Interviewer: The target is a Knr4/Smi1-like domain-containing protein from Actinomycetes: MTAYDVARLLPAIPDLRALCRTLAALDVVLDPDSDVRYHLYDTEWAPGEELASMYDGAGNEYSVVFTAAGAFVRGFDHESSMSPYASDDDKPWPGVVDSVPDVFRACVEEPAFCDDLVPRVTVCLWREHGDSAWRHGDIAFPEGDEDGADWMFALLTAGTPEAFQDWAQDYYGEPVDLDAVRHFYAGRPLTADVVTALNPAVTPAAIADELAALGHPVR

The starting binder is a nanobody, numbered sequentially along its chain: EVQLVESGGGVVQPGGSLRLSCAASGFLFDDYISYWYRQAAGIERELIAAILLSGRTYYVDSVKGRFTISRDNSENTMYLQMNSLRAEDTGLYYCARLDFLVVTDGLQPARRSWGQGTLVTVSS

Here is the predicted structure of the unmutated complex.
């Protein structure tokens, strides 16, 4: 499964934004004392822009930038043969970013997404508000290797509470209450019972400001 | 509290020069990726220049050779020297700092902190 498959499976921009916020909100509850979480969401990336990010702790990452023009998606699998660092010239794999429209070109060149002006990218997708589908470059994929899109975006393409529960139980090493995850996926306001079901060590008061800041309903 | 304050904007004729300043408080510029952005009327804010952690500089093609980003760590101030100004350079100019978390093999972007902007008008 490559960027081509992810483009077919990702939800439309409004649902993707809601899903990205939900992932970050759940990680706030499950990992309350950390600034460095697997999923982050920033509602103030720039005026009118929001950033969803994933970092796995091992050098792999994605970013979703929501802009006035639509949304831009990048992924970087540092072990992929499609990595810029696997090339002789430190350039993105041919086709990955070449067709990115001008309205998203600044996201490709964003210094935060580069190592000293080398873009950290193996996957690139975009969608303008008028588009009916996610778009991608024209890419000749290498044999036996892939861009990392299947595993990096698995929670976003699945889009289900069950997928998050499965991932979170493996990642955090503890049981994760599915009904509580469903509550978050439904966009329902924070309750003490749901917070306690996810993490008994956490009170709603301890995390309410952080959840509100990333755009999750609180009471 | 992190603050960024731009100054040095004004009205200038085509071919003229301006030097913008961004004074920082609450942090040291030397420790952060920092940016100049501009916003013309009716379009989205665009990146025009940046200073990376290494001290290496980045410019978009439309300003290369005309604009120079720099910083003075003793004054905790970042600058944008703008030469050979054109009408299309008219806009509101912002400085910004990347807020990030240092992780095992890189930086995880968290947010950006923005100044309020300074207006540059290039007109005859």
């Amino acid at each position: 499964m490559t960027a081509y498959d992810v483009a077919r499976l990702l939800p439309a921009i409004p649902d993707l934004r809601a899903l990205c916020r939900t992932l970050a909100a759940l990680d706030v509850v499950l990992d309350p004392d950390s600034d460095v979480r697997y999923h982050l969401y920033d509602t103030e990336w720039a005026p009118g822009e929001e950033l969803a990010s994933m970092y796995d702790g091992a050098g792999n990452e994605y970013s979703v930038v929501f802009t006035a023009a639509g949304a831009f998606v990048r992924g970087f699998d540092h072990e992929s043969s499609m990595s810029p660092y696997a090339s002789d010239d430190d350039k993105p794999w041919p086709g990955v970013v070449d067709s990115v429209p001008d309205v998203f070109r600044a996201c490709v060149e964003e210094p935060a997404f580069c190592d000293d002006l080398v873009p950290r990218v193996t996957v690139c997708l975009w969608r303008e508000h008028g588009d009916s589908a996610w778009r991608h470059g024209d890419i000749a994929f290498p044999e036996g290797d892939e861009d990392g899109a299947d595993w990096m975006f698995a929670l976003l393409t699945a889009g289900t509470p069950e997928a998050f529960q499965d991932w979170a139980q493996d990642y955090y090493g503890e049981p994760v209450d599915l009904d509580a995850v469903r509550h978050f996926y439904a966009g329902r306001p924070l309750t003490a019972d749901v917070v306690t079901a996810l993490n008994p060590a956490v009170t709603p008061a301890a995390i309410a400001d952080e959840l509100a800041a990333l755009g999750h309903p609180v009471r | 509290e992190v603050q960024l304050v731009e100054s040095g904007g004004g009205v200038v004729q085509p071919g003229g020069s301006l030097r913008l300043s961004c004074a920082a408080s609450g942090f040291l510029f030397d420790d952060y990726i920092s940016y100049w952005y501009r916003q013309a009327a009716g379009i989205e804010r665009e990146l025009i220049a940046a200073i990376l952690l290494s001290g290496r500089t980045y410019y978009v093609d439309s300003v290369k050779g005309r604009f120079t980003i720099s910083r003075d760590n003793s004054e905790n101030t970042m600058y944008l020297q703008m030469n050979s100004l054109r009408a299309e350079d008219t806009g509101l100019y912002y400085c910004a700092r990347l807020d990030f978390l240092v992780v095992t093999d890189g930086l995880q972007p968290a947010r950006r902190s923005w100044g309020q902007g300074t207006l540059v008008t290039v007109s005859s």

Designer: All structures and outcomes here come from computation, not from experiment.

Interviewer: What's Y35K/R56K likely to do to binding?

Designer: Likely diminish it greatly. The binder's Tyr35, in CDR1, hydrogen-bonds to target Glu110 and rests against Pro111, while Arg56, in CDR2, forms a salt bridge with target Asp116. The variant cannot be placed reliably. Lysine may be a poor substitute for a ring lying on proline, but this trial doesn't separate the two mutations.

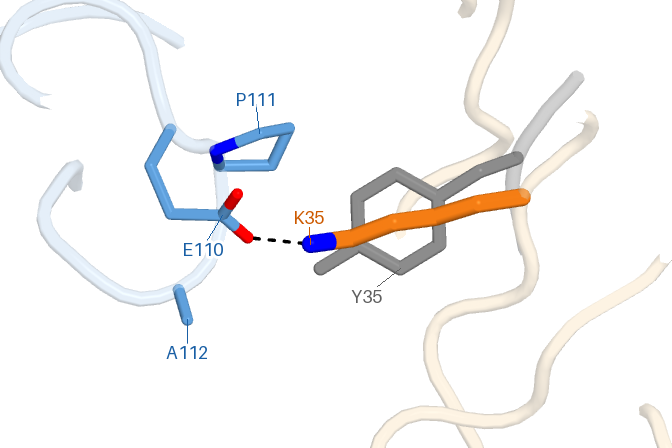
Y35K is shown near target Glu110 and Pro111, with the old side chain gray, the new one orange and target residues blue. These views use one predicted model apiece and draw its polar contacts as dashes; only those that persist from model to model count as bonds in the text.

Interviewer: Is the binder worse after Y58F than the best design so far?

Designer: Yes, it is predicted to bind worse. Tyr58, in CDR2, lies against target Glu109 and Leu117 and hydrogen-bonds to that glutamate. The new pose is uncertain, but phenylalanine lacks only the hydroxyl, so losing that bond is the likely cause.

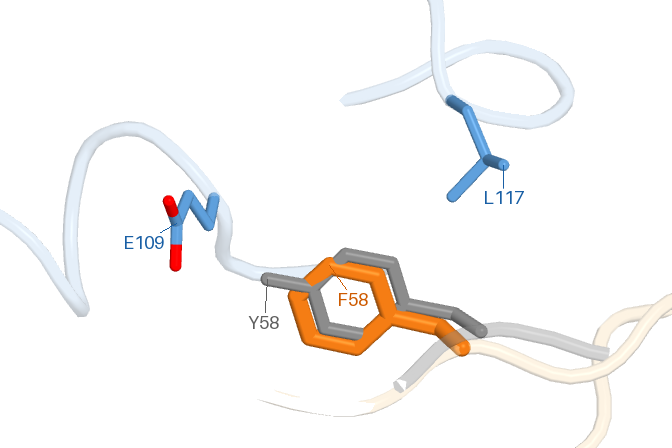
Y58F is shown with target Glu109 and Leu117.

Interviewer: Is Y35K/Q108Y harmful or helpful?

Designer: Very harmful, the prediction suggests. Besides losing Tyr35, the binder gives up Gln108 in CDR3, which hydrogen-bonds to the backbone of target Arg37 and touches Leu40 and Tyr55. No dependable pose emerges. Both variants containing Lys35 fare badly, which casts suspicion on it without isolating it.

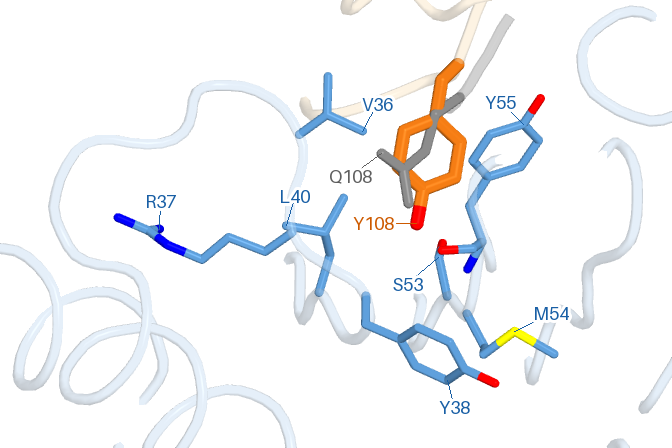
Q108Y is shown with target Arg37, Leu40 and Tyr55.

Interviewer: If we introduce I33T/Y58F, should we expect the binder to improve?

Designer: No, expect a steep decline. Ile33, in CDR1, only grazes target Pro111, and the variant's contacts are uncertain. Still, the pair does worse than Y58F alone, so the smaller, more polar threonine seems to add a cost, perhaps by thinning the nonpolar surface around that proline.

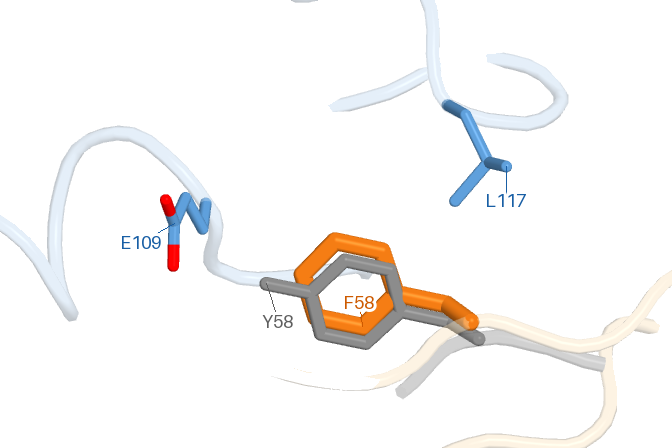
The Y58F mutation of this pair is shown with target Glu109 and Leu117.

Interviewer: Summarise the binding consequence of D105W.

Designer: Essentially unaltered binding is predicted. Asp105, in CDR3, skims target Tyr55, Ala58 and Gly59. Tryptophan lies along the target loop from Gly57 to Gly59 and hydrogen-bonds to the Gly57 backbone. The added contact brings no evident benefit, so the mutation isn't kept.

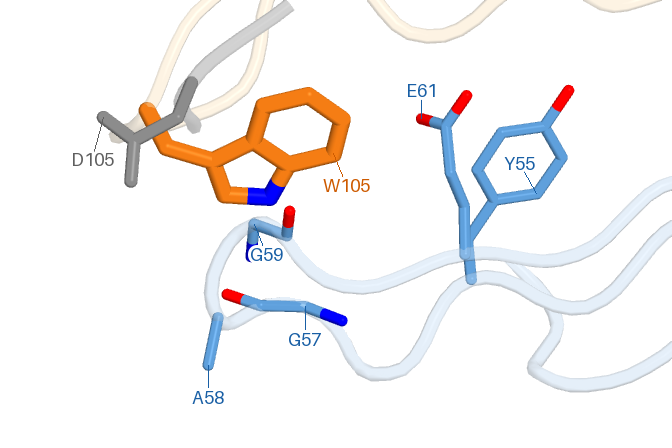
D105W is shown with target Tyr55, Gly57, Ala58 and Gly59.

Interviewer: What's R112F likely to do to binding?

Designer: Likely weaken it sharply. Arg112, in CDR3, leans on target Trp45 and forms a salt bridge with Glu110. Phenylalanine could in principle pack against tryptophan, but it cannot pair with a carboxylate. The variant has no trustworthy pose, so the importance of the charge is an inference.

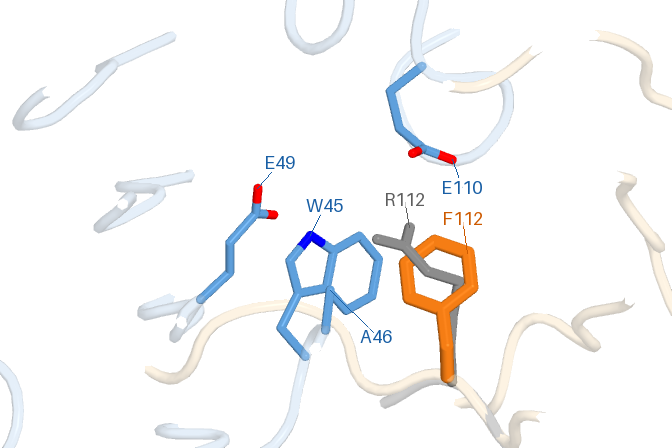
R112F, laid onto the earlier design's pose, is shown with target Trp45 and Glu110.

Interviewer: Does L98F make a worse binder than the best design so far?

Designer: Yes, a far worse one, as modelled. Leu98, in CDR3, fits against target Trp45 and Ala112. Where phenylalanine would sit is unresolved. Since it is also hydrophobic, the trouble is probably shape, with a broad, rigid ring crowding a space that suits leucine.

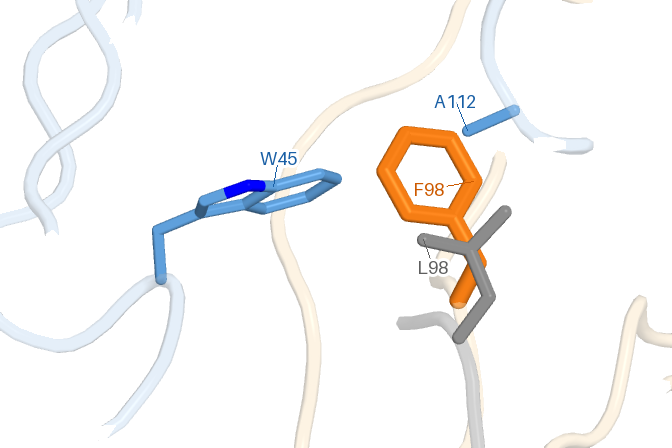
L98F is shown with target Trp45 and Ala112.

Interviewer: Is Y58R/R112A harmful or helpful?

Designer: Strongly harmful, by the prediction. It removes both Tyr58, the hydrogen-bond partner of target Glu109, and Arg112, the salt-bridge partner of target Glu110. Arginine at 58 might seem suited to this acidic stretch, but it evidently doesn't make up the loss, and no convincing complex results.

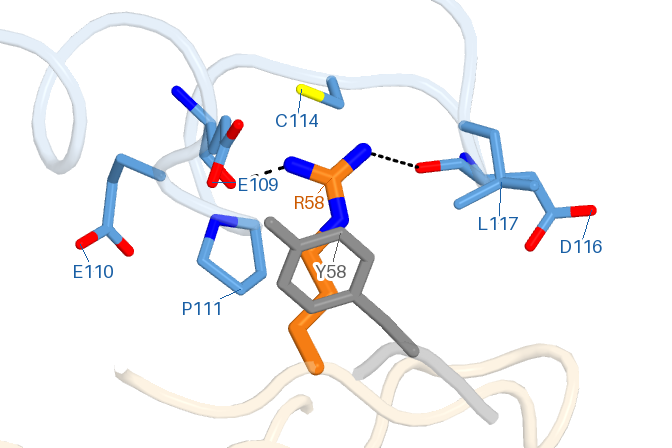
Y58R is shown with target Glu109, Glu110, Asp116 and Leu117.

Interviewer: Should we expect an improvement from V103R/R111L?

Designer: No, expect a decline. In CDR3, Val103 makes nonpolar contact with target Val36 and Tyr55, and Arg111 pairs with target Glu44. The mutations put a charge at the nonpolar site and a hydrocarbon at the charged one. Either mismatch could be responsible, and the new contacts can't be read reliably.

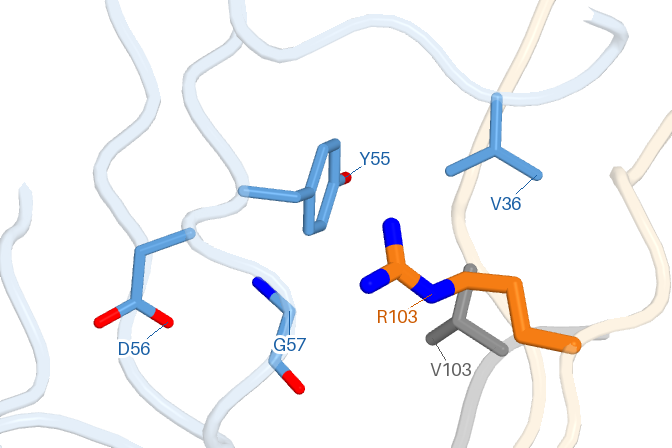
V103R is shown with target Val36 and Tyr55.

Interviewer: Summarise what R56K/A110L means for binding.

Designer: Greatly enhanced binding is predicted, and this replaces the start as the best design so far. Lys56 still touches target Asp116, though without arginine's salt bridge or its contact with Leu117. In CDR3, Ala110 only brushes target Asp42, whereas leucine also reaches lightly toward Leu40, Trp45 and Leu51. Next door, the binder's Arg111 gains a salt bridge to target Asp42. Covering that hydrophobic patch may be what helps, though this trial alone can't assign the credit.

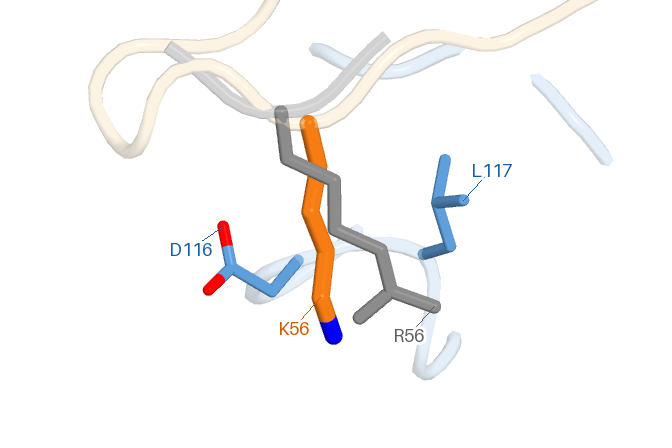
R56K is shown with target Asp116 and Leu117.

Interviewer: What's L28T/D30E likely to do on top of that?

Designer: Likely enhance binding, so both mutations are carried forward. Neither CDR1 position has a lasting contact with the target, before or after. The binder's Lys56 picks up contact with target Leu117, but the contacts don't really explain the gain.

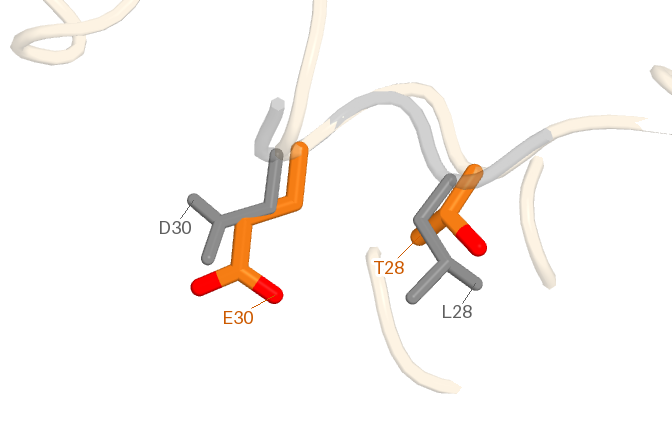
L28T/D30E is shown, with no target residue close enough to be drawn.

Interviewer: Is the binder worse after R111Y than the best design so far?

Designer: Yes, it is computed to bind worse. In the current model Arg111 only lightly touches target Asp42 and Trp45, and tyrosine settles against Asp42. Despite the closer contact, a bulky neutral ring may suit these acidic surroundings less well. Arginine stays.

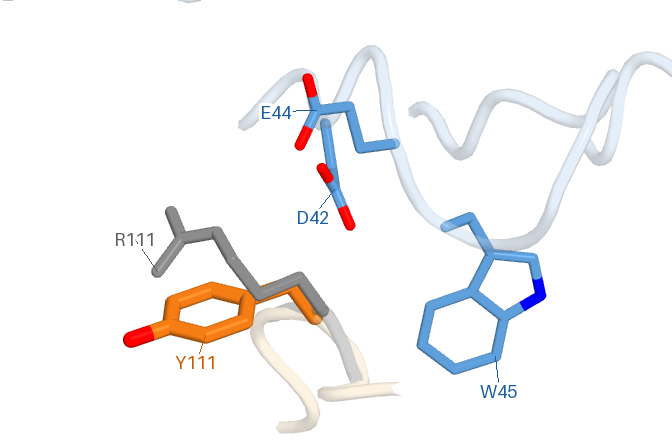
R111Y is shown with target Asp42, Glu44 and Trp45.

Interviewer: Is L110A harmful or helpful?

Designer: Very harmful, according to the prediction. Going back to alanine leaves a faint contact with target Asp42 and loses those with Leu40 and Trp45. This isolates position 110: leucine matters much more than its light contacts suggest, plausibly by shielding those hydrophobic side chains from water. It is retained.

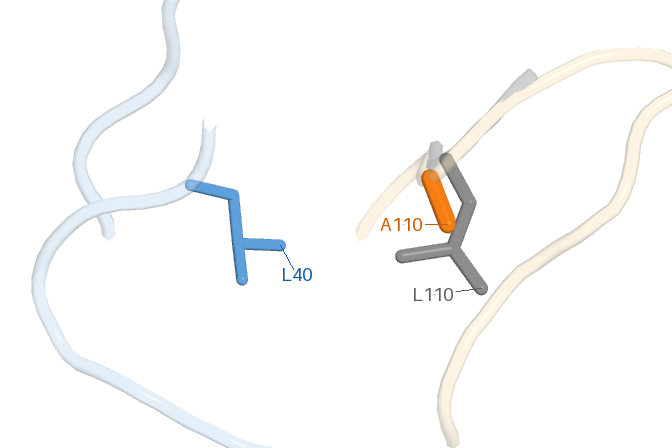
L110A is shown with target Leu40.

Interviewer: If we introduce T104G, should we expect the binder to improve?

Designer: Yes, a large improvement is expected, making this the best design so far. Thr104, in CDR3, hydrogen-bonds through its backbone to target Tyr55, while glycine has no persistent contact. Elsewhere, the binder's Ile33 settles onto target Pro111, and its framework residues Tyr37 and Glu44 onto target Pro47. Lys56 loses a salt bridge it has by now with target Asp116, and the binder's Trp114 leaves target Ala46. Glycine's flexibility may let the loop relax and the nanobody seat differently.

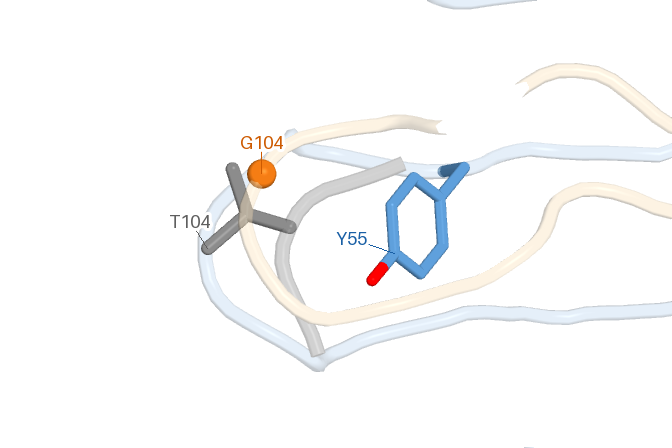
T104G is shown with target Tyr55.

Interviewer: Summarise the binding consequence of A50I/Q108I.

Designer: Much reduced binding is predicted. At 50, in CDR2, isoleucine presses on target Pro111, which alanine hardly reaches. Ile108 keeps glutamine's contact with target Tyr55 but not with Leu40. The binder's Glu44 also loses its hold on target Pro47 and Gly48, and Tyr58 its packing against target Glu109. The branched side chains may push the surfaces out of register, though neither can be blamed alone.

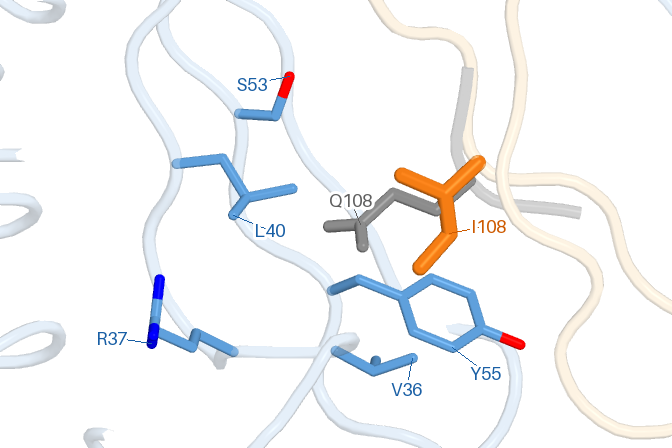
Q108I is shown with target Leu40 and Tyr55.

Interviewer: What's Q108A/R111H likely to do to binding?

Designer: Likely nothing much, so it isn't adopted. Ala108 likewise touches target Tyr55 and loses Leu40. In the best design so far, Arg111 forms salt bridges with target Asp42 and Glu44 and lies against Trp45. Histidine touches all three and hydrogen-bonds to Asp42. Hydrogen bonds may thus stand in for salt bridges here, unless the two mutations offset each other.

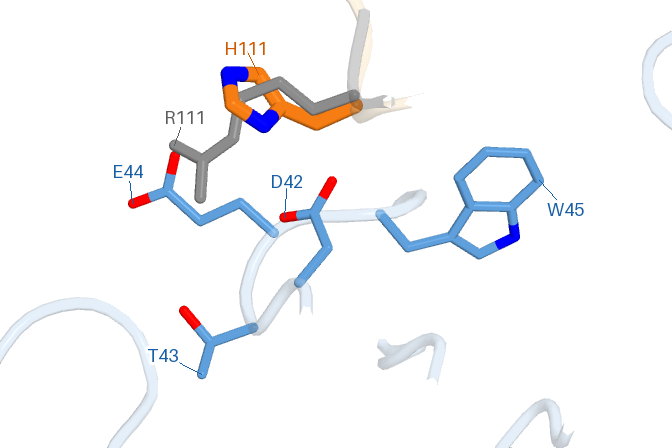
R111H is shown with target Asp42, Glu44 and Trp45.

Interviewer: Does L52R/K56Y leave the binder worse than the best design so far?

Designer: Yes, weaker binding is expected. Leu52 and Lys56, in CDR2, both rest on target Asp116 and Leu117, as does the new Tyr56. Arg52 gains a salt bridge to Asp116 and hydrogen bonds to the target backbone at Pro111 and Cys114, but leaves Leu117. The binder's Tyr58 loses Leu117 too. The new polar bonds may not repay the lost nonpolar packing, though removing lysine's charge could also contribute.

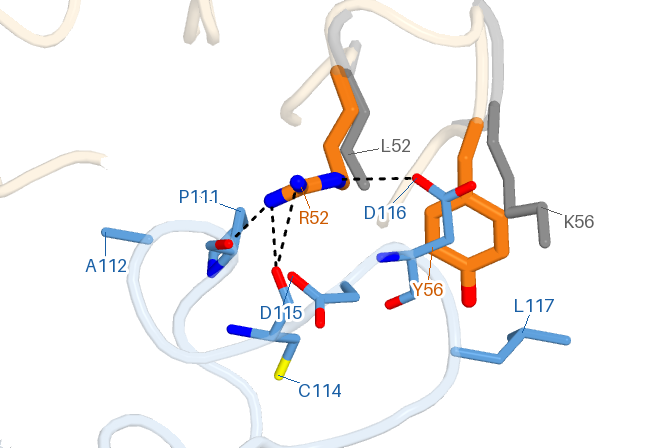
L52R/K56Y is shown with target Pro111, Cys114, Asp116 and Leu117.

Interviewer: Which design ranks highest overall?

Designer: The one carrying L28T/D30E/R56K/T104G/A110L, predicted to bind far better than the start: EVQLVESGGGVVQPGGSLRLSCAASGFTFEDYISYWYRQAAGIERELIAAILLSGKTYYVDSVKGRFTISRDNSENTMYLQMNSLRAEDTGLYYCARLDFLVVGDGLQPLRRSWGQGTLVTVSS

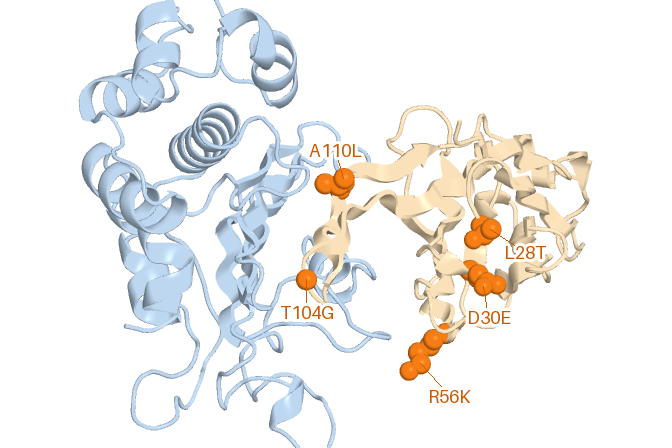
The final complex is shown with the target pale blue, the binder pale orange and the side chains that differ from the start as orange spheres.

Interviewer: What does this target want from a binder?

Designer: The predictions favor hydrogen-bond donors and positive charges facing its acidic residues, with well-fitted nonpolar groups between them. That means tyrosine at 58, hydroxyl included, for target Glu109, and arginine at 112 for Glu110. Tyr35 also serves target Glu110 and Pro111, though it is only ever changed alongside another residue. At 111, facing target Asp42 and Glu44, arginine is favored over tyrosine, and histidine appears tolerable in combination with Ala108.

Around target Trp45 they favor leucine at both 98 and 110, and less certainly they favor keeping Leu52 and Lys56 against target Asp116 and Leu117. Glycine at 104 and the Thr28 and Glu30 pair help without steady contacts of their own.

They argue against phenylalanine at 58, 98 or 112, alanine at 110, and paired isoleucines at 50 and 108. Extra contacts alone are a poor guide: Trp105 adds them for no predicted gain, while Gly104 gives one up and is predicted to bind much better.